User: The target is the NTP pyrophosphohydrolase MazG-like domain-containing protein.

Target sequence: MTNELIKYAELIREWSTERGLHDKDPRKQILKLGEEAGELFAGIAKKKIDLVKDAVGDVFVVIIIYCQQKGIKIDEVLEAFNVTQRSYEENDNDSTLYSLKLMQKIGMLAADTIYSDNNNDIRLQVTWVLEDLLTVCQVKNLDFIECIEMAYNEIKDRKGEMKDGTFVKASDLENND

Starting minibinder: MDLKKYDFSKYLSDFNILVFASVYIRETGRENADEEEAAEIYFELNPDLSDEEKEKVKKLVKYYFKRYL

Computed backbone of the complex, before any changes:
């Protein structure tokens, strides 16, 4: 798993750099993280597994770009994640509990994005966000690498432009003069 | 609790010592966690640490306990 995560992290970083996302404001990236996590939570609440599957990968993409913008070495985070991750218990299917844990970790990351200059704390909190994201994915019986691959395949073909430091899909752009 | 199943021998950086503290508290439980015990376990897992490296570990474990506990 770790080698595949590093592979997709590199591909996502390359995509981000080509589109000029790599040096944008990480606070706006945390807003994007909240948006994609919100779609994940909507999928959980509405019992729409396809929405959950789509959102898991999108959350990972947002995390990788956030780390790039913060100058965080993602390989160290992914190696720590591999050591610290745990399997969910097979009879534990409380996706609401683990979604709330993920929400908590995102909030902590947001707070330190605003108030902290200590990248060791930021890296630790990114590790915790990844742990809880994986746990939600496993509780829903989804394959984490498959979710990430789907998200990368979607973005590598995506067309659009940058507006106000945010990538805007071509389908969301207005056709004005 | 068996922290020896976690391979921390390559985690001598400041970040990795904080990762160790996180795992220790998770496995021990917040009410039972003790910063001196955490440091002693880390020294058992990394027996070749210099005195200076041991002081760094103690400092970072203490930092983690104050920040997150």
């Amino acid at each position: 798993m770790t080698n595949e995560l590093i592979k997709y992290a590199e591909l996502i970083r390359e995509w981000s750099t080509e589109r000029g996302l790599h040096d944008k404001d990480p606070r706006k990236q945390i807003l994007k993280l909240g948006e994609e996590a919100g779609e994940l939570f909507a999928g959980i609440a509405k019992k729409k597994i396809d929405l959950v599957k789509d959102a898991v990968g999108d959350v990972f993409v947002v995390i990788i770009i956030y780390c790039q913008q913060k100058g965080i070495k993602i390989d160290e985070v992914l190696e720590a994640f591999n050591v610290t991750q745990r399997s969910y218990e097979e009879n534990d299917n409380d996706s609401t509990l683990y979604s709330l844990k993920l929400m908590q970790k995102i909030g902590m990351l947001a707070a330190d994005t605003i108030y902290s200059d200590n990248n060791n704390d930021i890296r630790l909190q990114v590790t915790w966000v990844l742990e809880d994201l994986l746990t939600v994915c496993q509780v829903k019986n989804l394959d984490f690498i498959e979710c990430i691959e789907m998200a990368y395949n979607e973005i590598k073909d995506r067309k659009g432009e940058m507006k106000d430091g945010t990538f805007v899909k071509a389908s969301d752009l207005e056709n004005n003069d | 609790m068996d922290l020896k199943k976690y391979d921390f021998s390559k985690y001598l950086s400041d970040f990795n010592i904080l990762v160790f503290a996180s795992v220790y508290i998770r496995e021990t439980g917040r009410e039972n966690a003790d910063e001196e015990e955490a440091a002693e376990i880390y020294f058992e897992l990394n027996p070749d640490l210099s005195d200076e490296e041991k002081e760094k570990v103690k400092k970072l474990v203490k930092y983690y306990f104050k920040r997150y506990l």

Reply: All structures and binding effects here are computed estimates, untested by experiment.

User: What do Lys5→Glu, Tyr63→His and Arg67→Lys do to the binder?

Reply: They are expected to help, and this variant becomes the incumbent. On the binder's third helix, Lys67 keeps arginine's salt bridge to target Asp112 and adds one to Asp121, a good match for this acidic patch. His63 retains the hydrogen bond to target Asp121 but loses the one to Asn118. Binder Leu18 gains packing against target Asn120, while loop position 5 has no steady contact either way. The credit cannot be divided among the mutations.

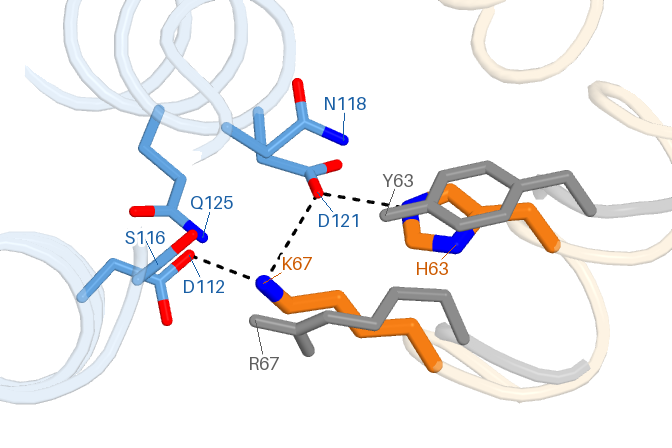
Arg67→Lys and Tyr63→His near target Asp112, Asn118 and Asp121, with old side chains gray, new ones orange and target residues blue. Only one of the repeated predictions is pictured each time, with dashes for its possible hydrogen bonds; the text follows the consensus of the predictions, so the two can differ.

User: How about Tyr6→Trp, Tyr11→Arg and Lys67→Trp?

Reply: This variant ranks far lower, with no reliable placement on the target. In the incumbent's loop, Tyr6 rests on target Val83 and Thr84, and Tyr11 grazes Glu79. Tryptophan at 67 cannot form lysine's salt bridges, a plausible cost, though either loop change may contribute.

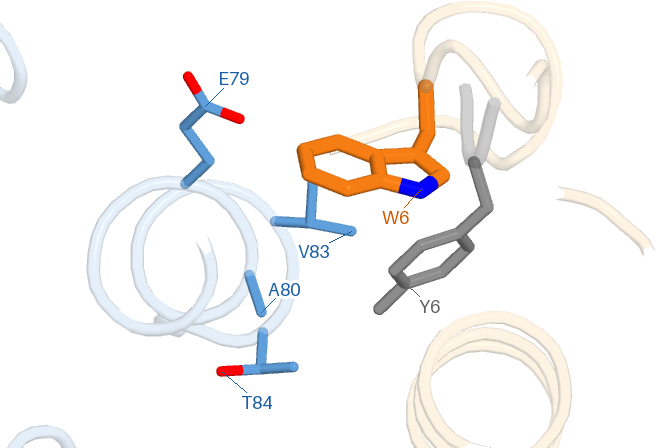
Tyr6→Trp beside target Ala80, Val83 and Thr84.

User: And Arg26→His with Tyr68→Arg?

Reply: Predicted affinity is much lower, and the binding mode is uncertain. Arg26, on the binder's first helix, hydrogen-bonds to the backbone of target Thr84, which histidine may be too short to reach. Binder Tyr68 lies against target Met108, Asp121, Leu124 and Trp128 and hydrogen-bonds to Asp121 and Gln125. Arginine probably replaces that ring poorly.

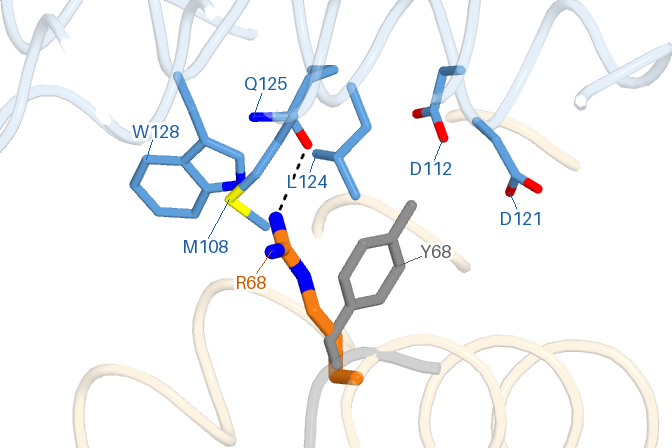
Tyr68→Arg among target Met108, Asp121, Leu124, Gln125 and Trp128.

User: What happens with Val23→Ala and Arg26→Tyr?

Reply: The modelled interaction gets much weaker. Ala23 loses valine's light touch on target Thr84. Tyr26 still packs against target Arg86 and removes the clash of like charges there, but gives up the bond to Thr84's backbone. Those losses seem to outweigh any electrostatic relief.

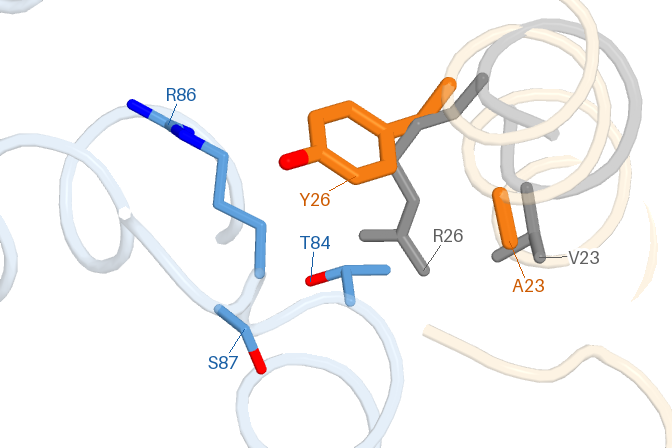
Arg26→Tyr and Val23→Ala near target Thr84, Arg86 and Ser87.

User: What about Tyr6→Glu, Leu18→Val and Arg26→Trp?

Reply: They come out far behind in the prediction, without a trustworthy pose. Glutamate removes the ring that covers target Val83, valine shortens the first-helix side chain touching target Asn120, and tryptophan lacks arginine's flexible, charged tip. Any of these could be responsible.

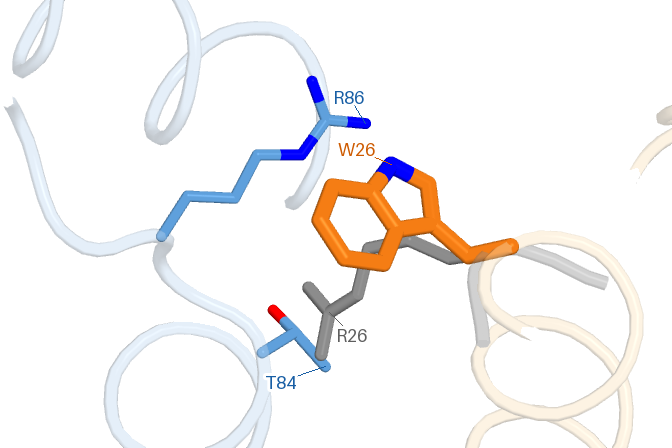
Arg26→Trp overlaid on the earlier pose, near target Thr84 and Arg86.

User: How do Asp2→Val and Asp14→Pro fare?

Reply: This variant ranks higher and becomes the incumbent. Loop residue Asp2 has no steady contact, whereas Val2 packs against target Arg86 and Ser87. In the first helix, Pro14 sits against target Asn120, which aspartate only brushes, and binder Leu18 now also reaches target Asp121. Trading charges for compact nonpolar groups may let both spots fit more closely.

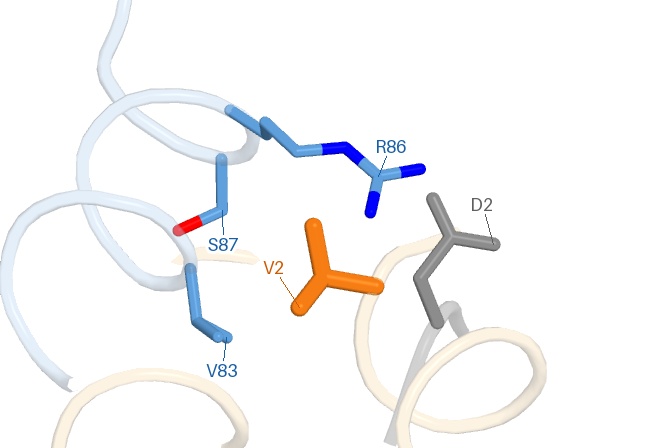
Asp2→Val beside target Val83, Arg86 and Ser87.

User: What do Phe15→Leu and Ser22→Ala do?

Reply: They are expected to hurt badly, and no convincing complex emerges. Both sit on the binder's first helix. Phe15 nestles among target Glu76, Val77, Ala80, Arg123 and Leu124, a space leucine may underfill. Alanine also lacks the hydroxyl through which Ser22 hydrogen-bonds to target Trp128.

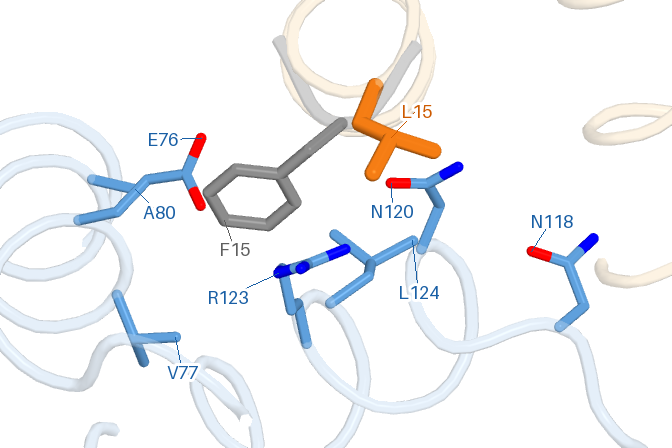
Phe15→Leu overlaid on the earlier pose, among target Glu76, Val77, Ala80, Arg123 and Leu124.

User: And Glu5→Arg with Phe15→Arg?

Reply: The pair ranks far lower, with its docking unresolved. Glu5 has no steady contact in the incumbent, so suspicion falls on position 15. Arginine there would bring a positive charge into a partly hydrophobic site beside the target's own Arg123.

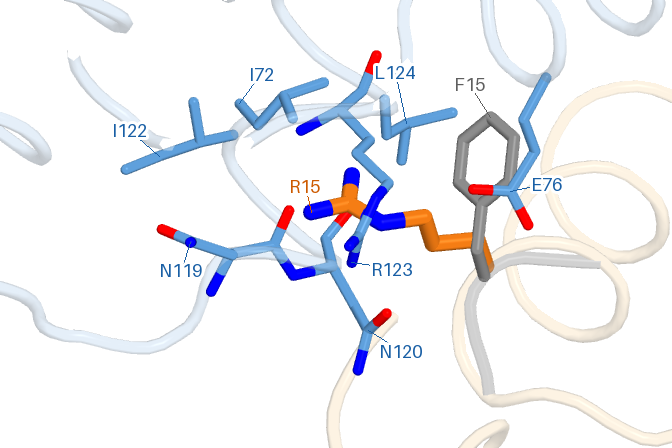
Phe15→Arg overlaid on the earlier pose, near target Glu76, Arg123 and Leu124.

User: What about Leu18→Asn and Lys67→Asn?

Reply: Predicted affinity drops sharply, and the pose is unreliable. Leu18 packs against target Asn120 and Asp121, while Lys67 pairs with target Asp112 and Asp121. Short, neutral asparagine offers neither leucine's nonpolar surface nor lysine's charge, so both contacts probably suffer.

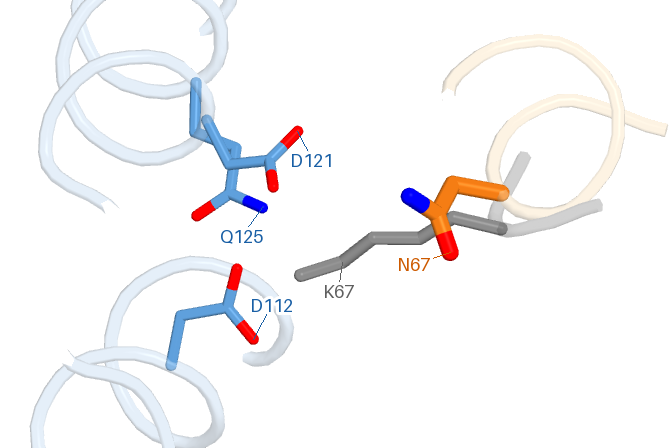
Lys67→Asn overlaid on the earlier pose, near target Asp112, Asp121 and Gln125.

User: How do Val2→Ala, Arg26→Ser and Lys67→Glu compare?

Reply: They come out far behind in the prediction, with no dependable binding mode. In this incumbent, Arg26 hydrogen-bonds to target Ser87 and the Thr84 backbone, lies against Tyr88 and forms a salt bridge with Glu131. Serine is unlikely to span that network. Glu67 would face the target's two like-charged aspartates, and Ala2 offers less surface to target Arg86 and Ser87.

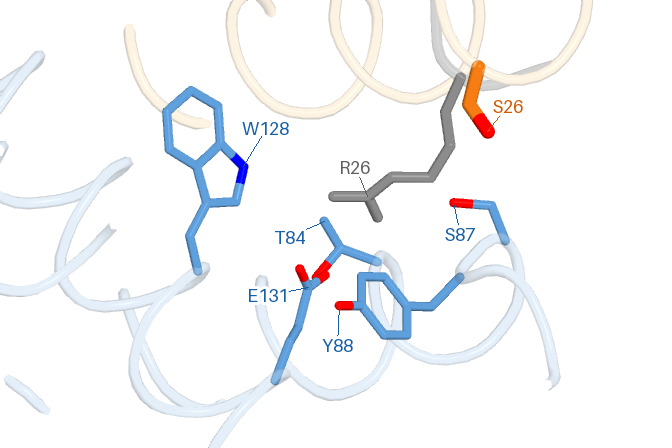
Arg26→Ser overlaid on the earlier pose, near target Thr84, Ser87, Tyr88 and Glu131.

User: What happens with Pro14→Gly and Tyr64→Val?

Reply: The modelled interaction gets far weaker, and the binder's position is uncertain. Glycine removes the ring touching target Asn120 and may loosen the first helix. On the third helix, Tyr64 lies against target Leu124 and Trp128, a hydrophobic surface that valine may be too small to cover.

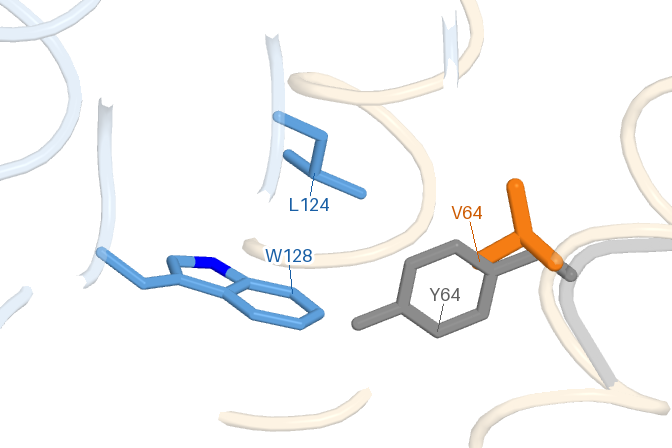
Tyr64→Val overlaid on the earlier pose, beside target Leu124 and Trp128.

User: And Glu5→Gly with Phe15→Ile?

Reply: This variant ranks much lower and lacks a credible pose. Isoleucine is hydrophobic, but its branched shape may not replace the flat ring between target Ala80, Arg123 and Leu124. That suggests position 15 needs more than hydrophobicity, although a more flexible loop from Gly5 could also matter.

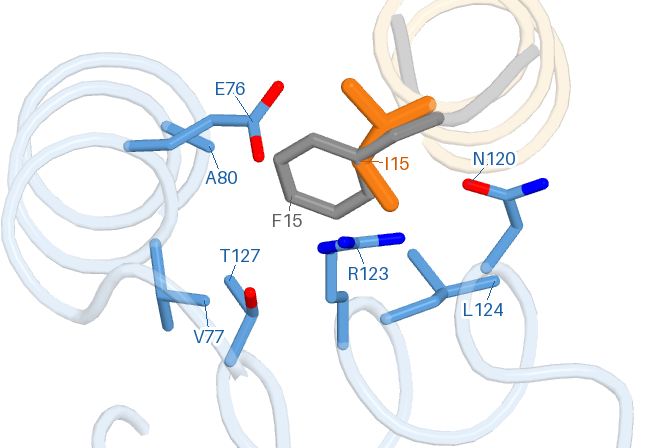
Phe15→Ile overlaid on the earlier pose, among target Val77, Ala80, Arg123 and Leu124.

User: What do Lys67→Arg and Tyr68→Ile do?

Reply: They are expected to hurt severely, leaving no well-defined complex. Arg67 forms a salt bridge with target Asp112 in the starting design, so Ile68 is the likelier problem. It has neither tyrosine's broad face for target Met108, Leu124 and Trp128 nor its hydroxyl for hydrogen bonding.

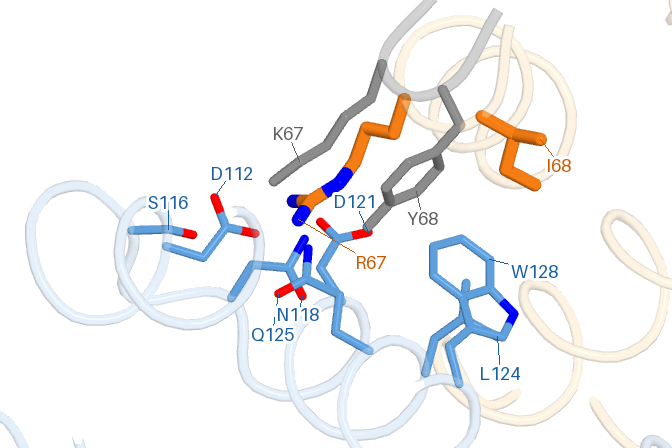
Tyr68→Ile and Lys67→Arg overlaid on the earlier pose, near target Asp112, Asp121, Gln125 and Trp128.

User: How about Val19→Met and His63→Arg?

Reply: Predicted affinity is far lower, and the placement is doubtful. First-helix Val19 only skims target Ala80, Thr84 and Leu124, yet longer methionine might crowd them. Arginine could in principle pair with target Asp121, as His63 does through a hydrogen bond, so the contacts offer no clear explanation.

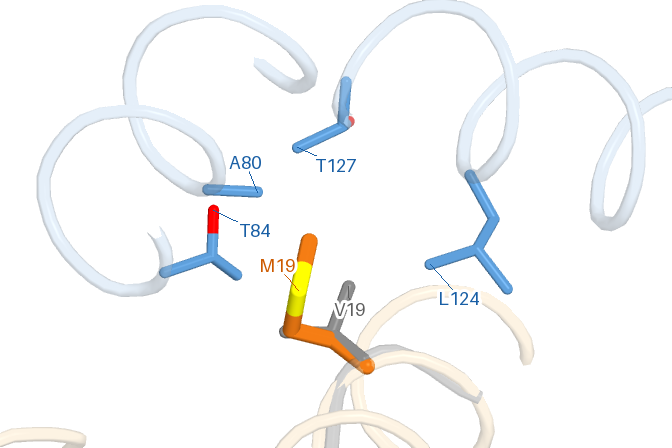
Val19→Met overlaid on the earlier pose, near target Ala80, Thr84, Leu124 and Thr127.

User: What about Tyr42→Phe and Tyr64→Phe?

Reply: The pair comes out ahead in the prediction and becomes the incumbent. Phe64 keeps the packing against target Leu124 and Trp128, suggesting that the ring matters there and the hydroxyl is dispensable. Position 42, on the second helix, has no steady target contact before or after. These unchanged contacts do not account for the gain.

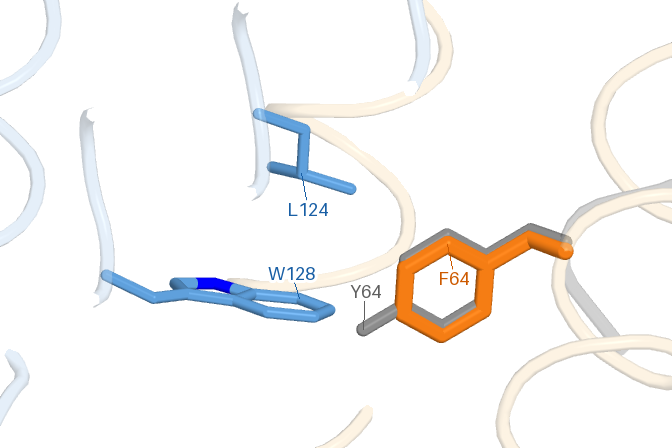
Tyr64→Phe beside target Leu124 and Trp128.

User: And Asp48→Asn with Glu55→Ala?

Reply: The ranking is essentially unchanged, so the incumbent stays. Neither position, one in a loop and the other on the third helix, touches the target steadily before or after, which may be why removing their charges matters little.

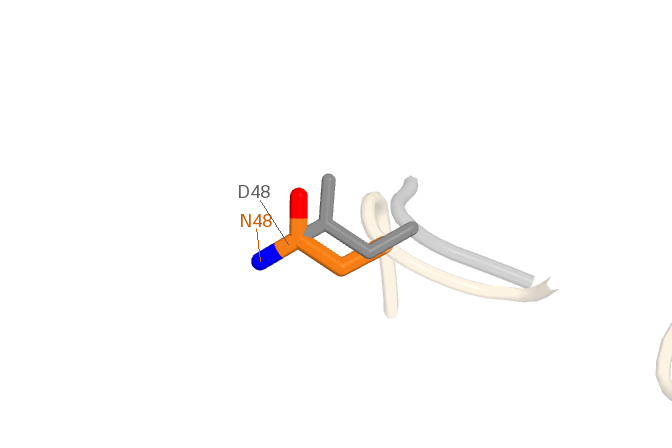
Asp48→Asn, with no target residue near enough to be drawn.

User: Which design is best overall, and what does this target want?

Reply: The best carries Asp2→Val, Lys5→Glu, Asp14→Pro, Tyr42→Phe, Tyr63→His, Tyr64→Phe and Arg67→Lys. It ranks far higher than the start, with a confidently modelled interface in which binder Glu5 now forms a salt bridge with target Arg86.

Its sequence is: MVLKEYDFSKYLSPFNILVFASVYIRETGRENADEEEAAEIFFELNPDLSDEEKEKVKKLVKHFFKKYL

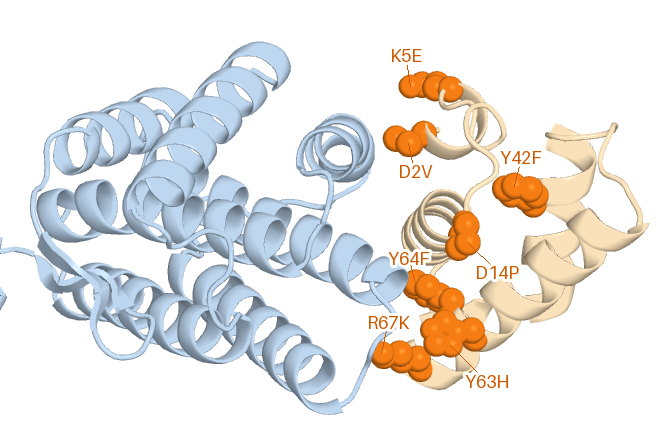
The whole final complex, with the target pale blue, the binder pale orange and side chains that differ from the start as orange spheres.

The predictions favor aromatic binder residues around target Leu124: Phe15 in the site by Ala80 and Arg123, Phe64 against Trp128, and Tyr68 combining packing with hydrogen bonds to Asp121 and Gln125. They also favor matched polar groups, with binder Lys67 between target Asp112 and Asp121, His63 on Asp121, Ser22 on Trp128, and Arg26 reaching Thr84, Ser87 and Glu131. At the edges, binder Val2, Tyr6 and Val23 cover the target stretch from Val83 to Ser87, while Pro14 and Leu18 rest on Asn120.

They disfavor aliphatic or charged replacements for the rings at binder positions 15, 64 and 68, replacing Arg26, and losing the positive charge at 67. Because every variant combines mutations, these preferences for individual positions remain inferences.